# A helical minibinder against sigma-24, change by change

We began with a minibinder of 82 residues, folded into three helices and lying against a mostly helical surface of its target, the RNA polymerase subunit sigma-24 from Trabulsiella.

The starting design: MELLKKYIEVIDDFIETYKEIMSSDEVSKEDKYKFTDKATTLFIAMWVVTEKDDEKENLTEDEKEVIEEAKEKLKKFRKALQ

The target: MSQLTDGEIRQVMPHLQRFALWLTRNPHSAEDLVQSCLTKALTRQPPNEDAHSLRAWLFTILYRQFIDGERRRKRYMKLLTFFTGEETLGYSTESLAIADDTLAQFATLPTDYRAILLLVSVEGLSYKEVAETLDIPPGTVMSRLSRARKLLHEKLEGKATPLPLRRLK

Modelled complex:
């Protein structure tokens, strides 16, 4: 049975890194998660050579590793102070300010809601593939996605700070 | 529909800024990673708002045009994220 090739890893790496950062909210934790995912994947038989199936399979491994790590981290976090979010870029535009506000709203979503939003919208996984990735019933995917979209939409509408009004002169 | 119009107003500038940052040798790997997170977040937010507005009944012709514009910009944005 074939193993993951360097070419296949290179092709999927951006997708894994994006999902890992989305889950962990920390670049260093995301790097560790991707490394853990790839290490585990190399000991297993990948699915057929379809690139879409390979990506979904790797997401399943990555999500499983994240959840296992979260159980350990939760116990440890009761004892530590923690923070998220940071301003690091010199670029400043209205679009960047909107993106920063949006990021704050996403931080308030449950992790499983954040995961399903990314997998469907950005990664374009089918509902069947999402169900397999998250280890949930296929019938649950639609209802969870609907609830996640509703919750995010409500947060975006309720947290929309009015822009400073500029009077017509 | 107001939130969707706001995203439409800023999204092209954001996409071009994202492309500039990702192509720069002067931006650290860590900062590119953090900015990709912002880009992904903005994409998902706009996608959610577009889908919710598209589900409404009795949309006017103007509202349909706004939704279609948003969908086209989301396609452009998704390509930039790849």
């Amino acid at each position: 049975m074939s193993q993951l090739t360097d070419g296949e890893i290179r092709q999927v790496m951006p997708h894994l890194q994006r999902f890992a950062l989305w889950l962990t909210r920390n670049p260093h934790s995301a790097e560790d998660l991707v490394q853990s995912c790839l290490t585990k994947a190399l000991t297993r038989q990948p699915p057929n050579e379809d690139a879409h199936s390979l990506r979904a399979w790797l997401f399943t491994i990555l999500y499983r590793q994240f959840i296992d790590g979260e159980r350990r981290r939760k116990r440890y976090m009761k004892l530590l102070t923690f923070f998220t979010g940071e301003e690091t870029l010199g670029y400043s535009t209205e679009s960047l300010a909107i993106a920063d506000d949006t990021l704050a709203q996403f931080a308030t979503l449950p992790t499983d809601y954040r995961a399903i939003l990314l997998l469907v919208s950005v990664e374009g996984l089918s509902y069947k593939e999402v169900a397999e990735t998250l280890d949930i019933p296929p019938g649950t995917v639609m209802s969870r996605l609907s609830r996640a979209r509703k919750l995010l939409h409500e947060k975006l509408e309720g947290k929309a700070t009015p822009l400073p009004l500029r009077r017509l002169k | 529909m107001e939130l969707l119009k706001k995203y439409i107003e800023v999204i092209d500038d954001f996409i071009e800024t994202y492309k500039e940052i990702m192509s720069s040798d002067e931006v650290s790997k860590e900062d590119k990673y953090k900015f990709t997170d912002k880009a992904t977040t903005l994409f998902i937010a706009m996608w959610v708002v577009t889908e919710k507005d598209d589900e409404k009944e009795n949309l006017t012709e103007d509202e349909k045009e706004v939704i279609e514009e948003a969908k086209e910009k989301l396609k452009k944005f998704r390509k930039a994220l790849q």

Structures and outcomes alike were computed rather than measured, each effect coming from a comparison of predicted interfaces.

The binder's second helix supplied most of the contacts. Its Thr41 and Ile44 sat in a hydrophobic patch around the target's Trp22 and Phe106, while its Trp47 and Val48 lay against the target's Arg149. The first helix ran past the target's Ser95 and Ile98, and the third offered hydrogen bonds to the target's Arg18 and Ser121. Each mutant was built from the best design so far, the incumbent, and compared with it.

## E30P

Putting proline in place of the binder's Glu30 left the modelled interface about as good as before. The glutamate, early in the second helix, had rested against the target's Pro27, whereas proline found no lasting partner. That contact apparently counted for little, and the starting design remained the incumbent.

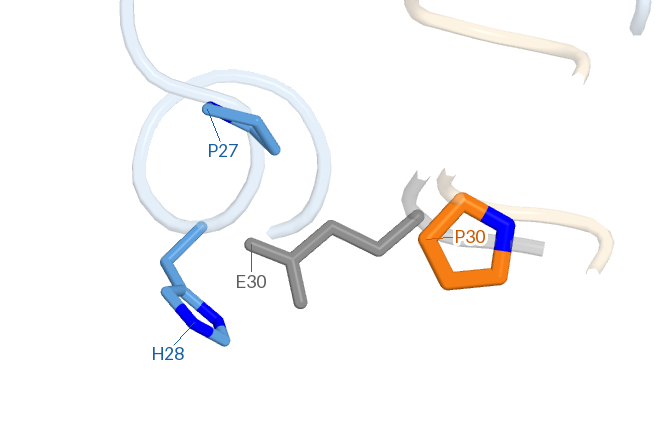
E30P is shown with the old side chain in gray, the new one in orange, and the target's Pro27 and His28 in blue. Only one of the repeated predictions is pictured each time, with dashes for its possible hydrogen bonds; some don't hold up in repeat predictions, and the text doesn't count them.

## V49Q

Changing the binder's Val49 to glutamine was predicted to destabilize the complex. Valine had leaned on the target's His153 from late in the second helix. The mutant could not be placed reliably, so there were no new contacts to read, but a longer, polar side chain may have suited that spot poorly. Valine stayed.

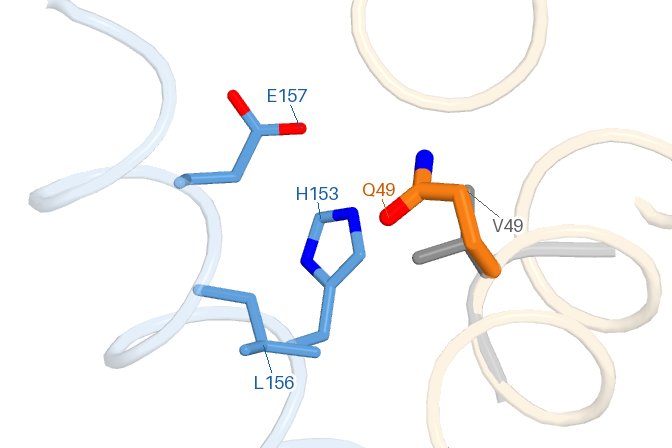
V49Q is shown beside the target's His153, Leu156 and Glu157.

## E30A

Alanine at the binder's position 30 was expected neither to help nor to hurt. Like proline, it gave up the contact with the target's Pro27, while elsewhere the binder's Asp13 gained a hydrogen bond to the target's Ser92. The glutamate again looked dispensable, and the incumbent stood.

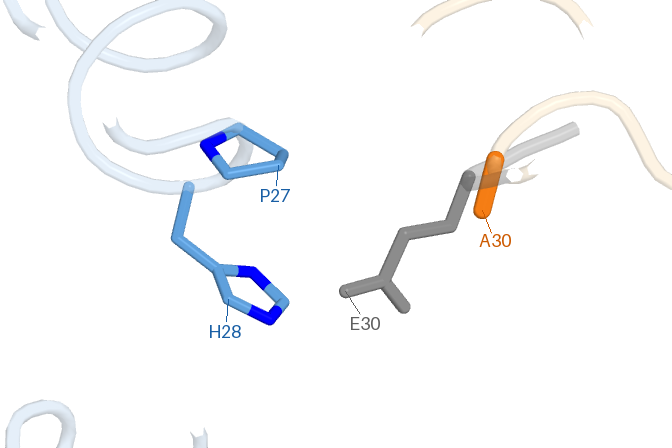
E30A appears with the target's Pro27 and His28.

## V10I and K38Q

With the binder's Val10 changed to isoleucine and Lys38 to glutamine, the modelled interface improved. In the first helix, isoleucine met the same target residues as valine had: Glu94, Ser95 and Ile98. In the second, lysine's salt bridge to the target's Asp100 gave way to a glutamine that only grazed Leu96, Ala99 and Asp100. The binder's Tyr7 also slipped off the target's Ile98.

The larger isoleucine may have filled its site better, but the contacts showed no obvious gain, and neither change was tested alone. This mutant became the incumbent.

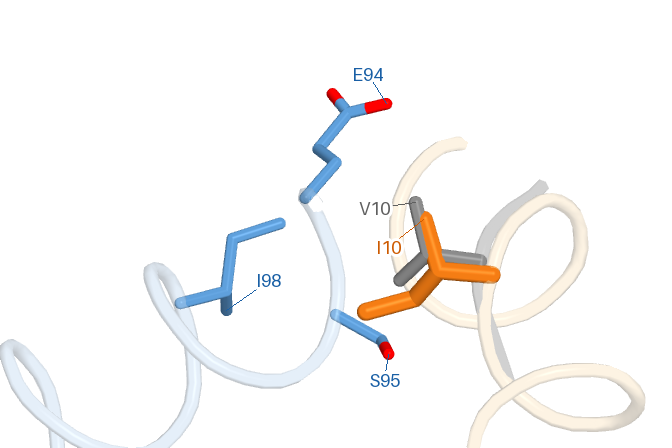
V10I is drawn with the target's Glu94, Ser95 and Ile98.

## V48T and R78V

Replacing the binder's Val48 with threonine and Arg78 with valine made the modelled interface deteriorate sharply. Val48 had nestled among the target's Arg149, Leu152 and His153, and Arg78, in the third helix, had hydrogen-bonded to the target's backbone at Ser121. No trustworthy arrangement emerged for the mutant. Burying a hydroxyl where a methyl had been could have been costly, as could losing the hydrogen bond. Both changes were dropped.

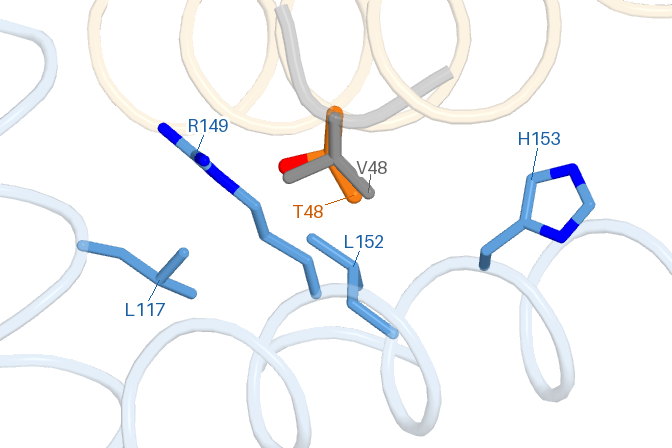
V48T is shown among the target's Leu117, Arg149, Leu152 and His153.

## F43R and V49S

Arginine for the binder's Phe43, together with serine for Val49, was expected to hurt. The phenylalanine had covered the target's Ser121 and Val122, and the valine had touched its His153. How the mutant sat was uncertain. Both changes made nonpolar contacts on the second helix polar, echoing V49Q, though their separate costs were unknown. Neither was kept.

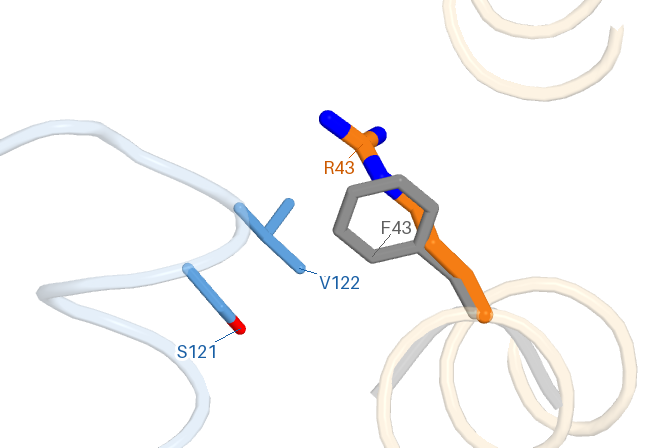
F43R appears beside the target's Ser121 and Val122.

## Y33G

When the binder's Tyr33 became glycine, the modelled interface deteriorated. The tyrosine had lain against the target's Gln17, Leu21 and Pro27 and hydrogen-bonded to the Gln17 backbone; glycine merely brushed Leu21 and Pro27. The binder's Thr40 also lost the target's Arg18.

The binder did gain a salt bridge from Lys29 to the target's Glu31 and a contact from Thr36 to the target's Leu21. These presumably could not make up for the missing ring, and glycine may also have loosened the second helix. Tyrosine was retained.

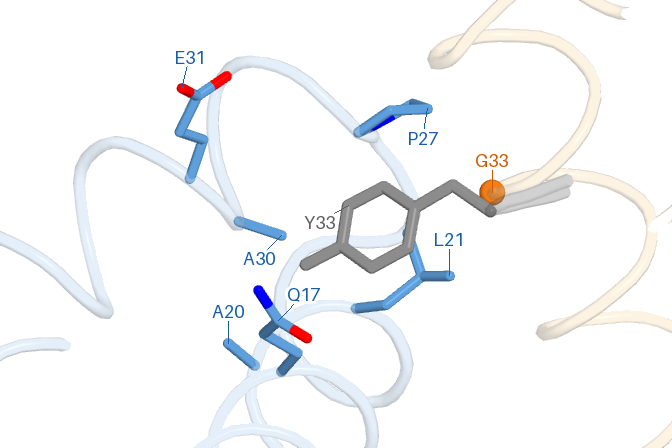
Y33G is shown with the target's Gln17, Leu21, Pro27 and Glu31.

## R78K

Swapping the binder's Arg78 for lysine had no appreciable predicted effect. Lysine, also a long, positive donor, preserved the hydrogen bond to the target's Ser121 backbone. On the first helix, Tyr7 picked up the target's Ile98 and Thr102, while the binder's Ile10 lost the target's Glu94 and Ser95, and its Asp13 lost a hydrogen bond to that serine. The incumbent kept its arginine.

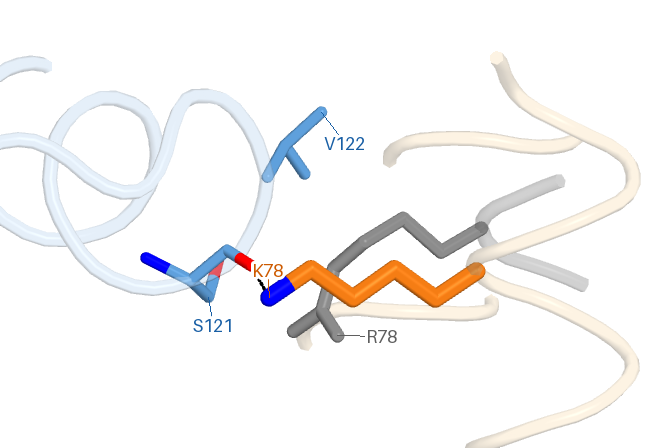
R78K is drawn next to the target's Ser121 and Val122.

## A45I and R78K

Combining that same lysine with isoleucine in place of the binder's Ala45 was predicted to destabilize the complex. Alanine had sat against the target's Leu156, and the mutant had no dependable placement. Because R78K alone had been neutral on this incumbent, suspicion fell on A45I: a bulky, branched side chain probably did not fit this part of the second helix. The pair was discarded.

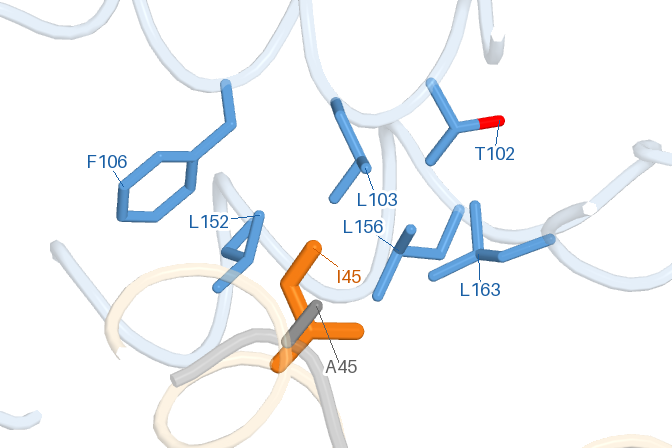
A45I is shown among target residues including Thr102, Phe106, Leu152 and Leu156.

## D13N

The modelled interface held level when the binder's Asp13 became asparagine. The aspartate's hydrogen bond to the target's Ser95 disappeared, with no steady replacement. The binder's Phe14 also left the target's Ala99, while its Lys29 gained a salt bridge to the target's Glu31. The losses seemed minor or offset, and the change was not adopted.

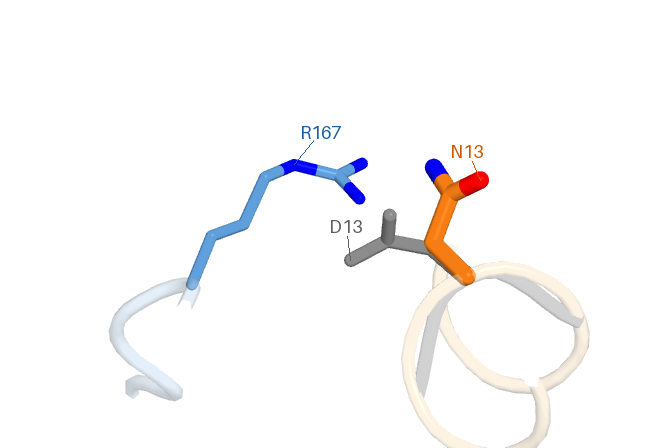
D13N is shown with the target's Arg167, with the old binder laid onto the new pose.

## E30L and L81F

Leucine for the binder's Glu30 and phenylalanine for Leu81 made little predicted difference. Leucine reached the target's Pro27, which the glutamate no longer held in this incumbent. At the end of the third helix, a backbone hydrogen bond to the target's Arg18 was exchanged for ring packing against Arg18 and Val122. The binder's Thr36 also met that arginine, but its Asp13 and Phe14 lost the target's Ser95 and Ala99, respectively. It looked like an even trade, and the incumbent stayed.

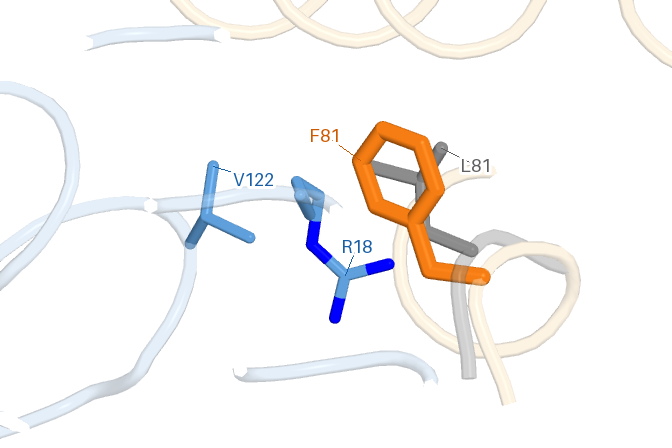
L81F appears with the target's Arg18 and Val122.

## T41S and Q82N

Changing the binder's Thr41 to serine and Gln82 to asparagine improved the modelled interface greatly. Serine kept threonine's contacts with the target's Trp22, Thr102, Leu103 and Phe106, and added a hydrogen bond to the Leu103 backbone. At the binder's tail, asparagine hydrogen-bonded to the target's Arg18, where glutamine had held nothing steadily.

Elsewhere, the binder's Lys29 and Tyr33 engaged the target's Glu31, and its Glu9 came near the like-charged target Glu94. The binder's Tyr33, Asp37 and Thr40 let go of the target's Gln17, Arg25 and Arg18, respectively. Shorter polar side chains may have allowed a closer fit, but the credit belonged to the pair, and both were carried forward.

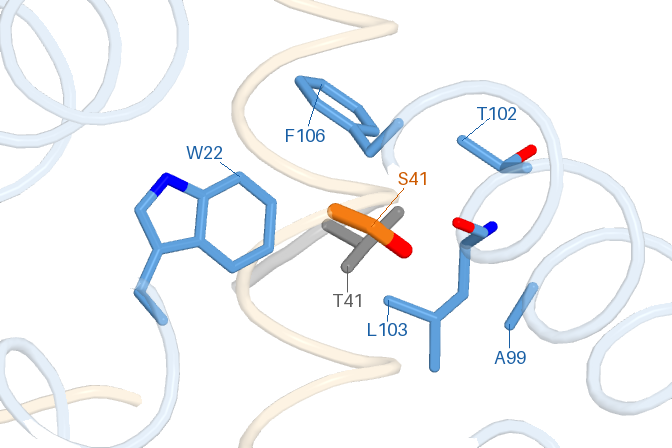
T41S is shown among the target's Trp22, Ala99, Thr102, Leu103 and Phe106.

## F35K

Lysine in place of the binder's Phe35 was predicted to stabilize the complex substantially. From the second helix, the ring had pressed on the target's Thr88 and Leu96, whereas lysine scarcely reached Leu96. The binder's Tyr7 regained the target's Ile98, but its Phe14 lost the target's Leu96, and its Ser41 and Arg78 lost hydrogen bonds to the target's backbone at Leu103 and Val122.

These contacts did not explain the gain. Possibly a positive charge suited the acidic neighborhood of the target's Glu86 and Glu87, although no salt bridge appeared. This mutant became the incumbent.

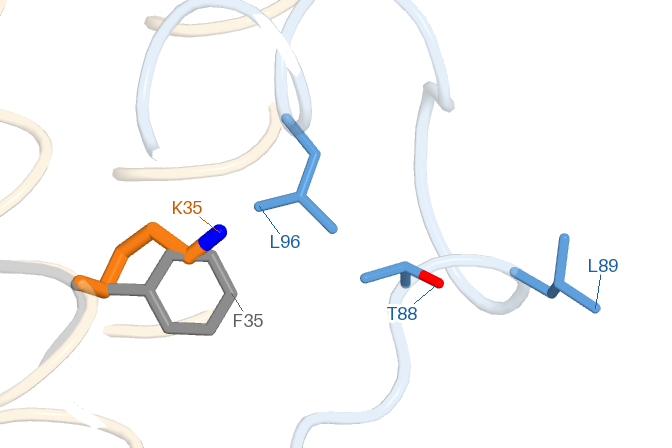
F35K is drawn with the target's Thr88, Leu89 and Leu96.

## K6H and Q38T

Histidine for the binder's Lys6, with threonine for Gln38, was expected to hurt. Lysine had lain along the target's Ile98, which histidine hardly touched. Gln38 by now rested on the target's Ala99 and hydrogen-bonded to Asp100, and threonine kept only Ala99. The salt bridge from the binder's Lys29 to the target's Glu31 also went. Lost reach at either position could have been responsible, and neither change was kept.

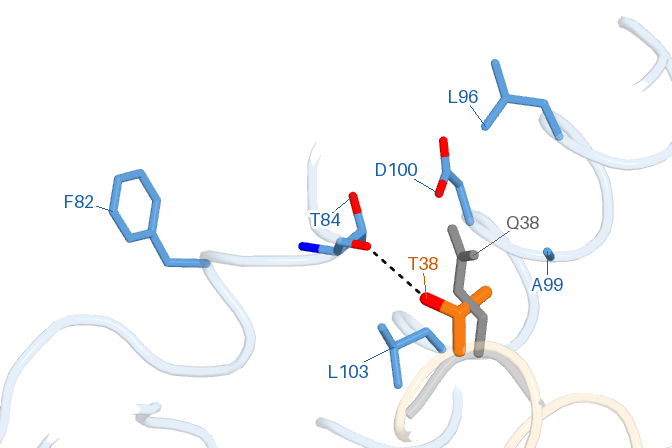
Q38T appears with target residues including Leu96, Ala99, Asp100 and Leu103.

## L3K

Turning the binder's Leu3 into lysine left predicted stability essentially unchanged. From the start of the first helix, lysine retained leucine's contacts with the target's Leu156 and Glu157 and added a hydrogen bond to the Leu156 backbone. Its hydrocarbon stem plausibly stood in for leucine, which remained in the incumbent.

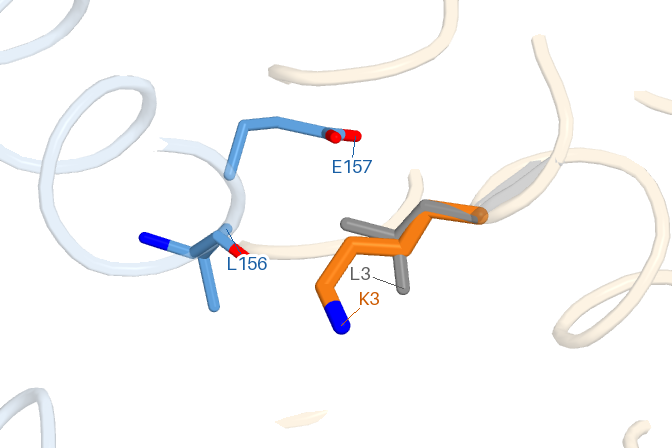
L3K is shown beside the target's Leu156 and Glu157.

## D13H

With histidine replacing the binder's Asp13, the modelled interface neither improved nor deteriorated. The hydrogen bond to the target's Ser95 gave way to a glancing contact with Ser92, and the binder's Asn82 gained a hydrogen bond to the target's Val122 backbone. As with D13N, the bond to Ser95 seemed optional. The incumbent was unchanged.

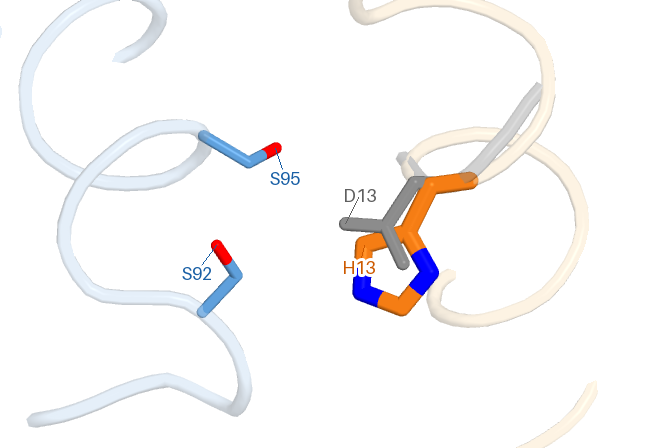
D13H is drawn with the target's Ser92 and Ser95.

## K34F and R78S

Phenylalanine for the binder's Lys34 and serine for Arg78 came out about even in the prediction. The lysine, on the second helix, had only skimmed the target's Gly85, Glu86 and Asp100, while the ring settled against its Phe83 and Leu103. Serine lost arginine's hydrogen bond to the target's Ser121 backbone. New packing may have offset that loss, or neither may have mattered much. The pair was not taken up.

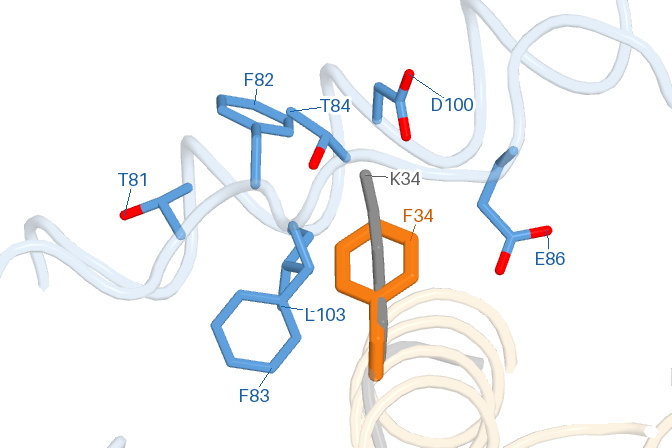
K34F is shown with target residues including Phe83, Glu86, Asp100 and Leu103.

## V10I, F35K, K38Q, T41S and Q82N together

The best design overall was the incumbent left by F35K. It carried these five changes, and its modelled interface was confidently placed and greatly improved over the start.

Its sequence: MELLKKYIEIIDDFIETYKEIMSSDEVSKEDKYKKTDQATSLFIAMWVVTEKDDEKENLTEDEKEVIEEAKEKLKKFRKALN

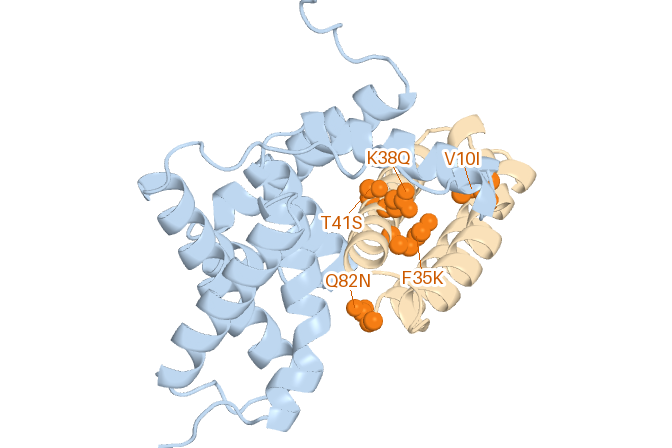
The whole final complex is shown with the target in pale blue, the binder in pale orange, and the side chains that differ from the start as orange spheres.

So what did this target want from a binder? The predictions favored an interface carried by the second helix, with nonpolar Phe43, Ile44, Trp47 and Val48 spread over the target's Trp22, Phe106, Leu117, Val122 and Arg149. They favored the large ring of the binder's Tyr33 against the target's Leu21 and Pro27, valine at binder position 49, and probably a small residue at 45. The case for the binder's Ile44 and Trp47 rested on contacts alone.

Around that core, they favored lysine over phenylalanine at binder position 35, the short polar pair Ser41 and Asn82, and Ile10 together with Gln38. Binder positions 3, 13 and 30 tolerated what was tried, and 78 accepted lysine. What the predictions counted against was polar substitution in the nonpolar stretch from 43 to 49, most clearly at 49, along with bulk at 45, glycine at 33, and shortening the side chains at 6 and 38 together.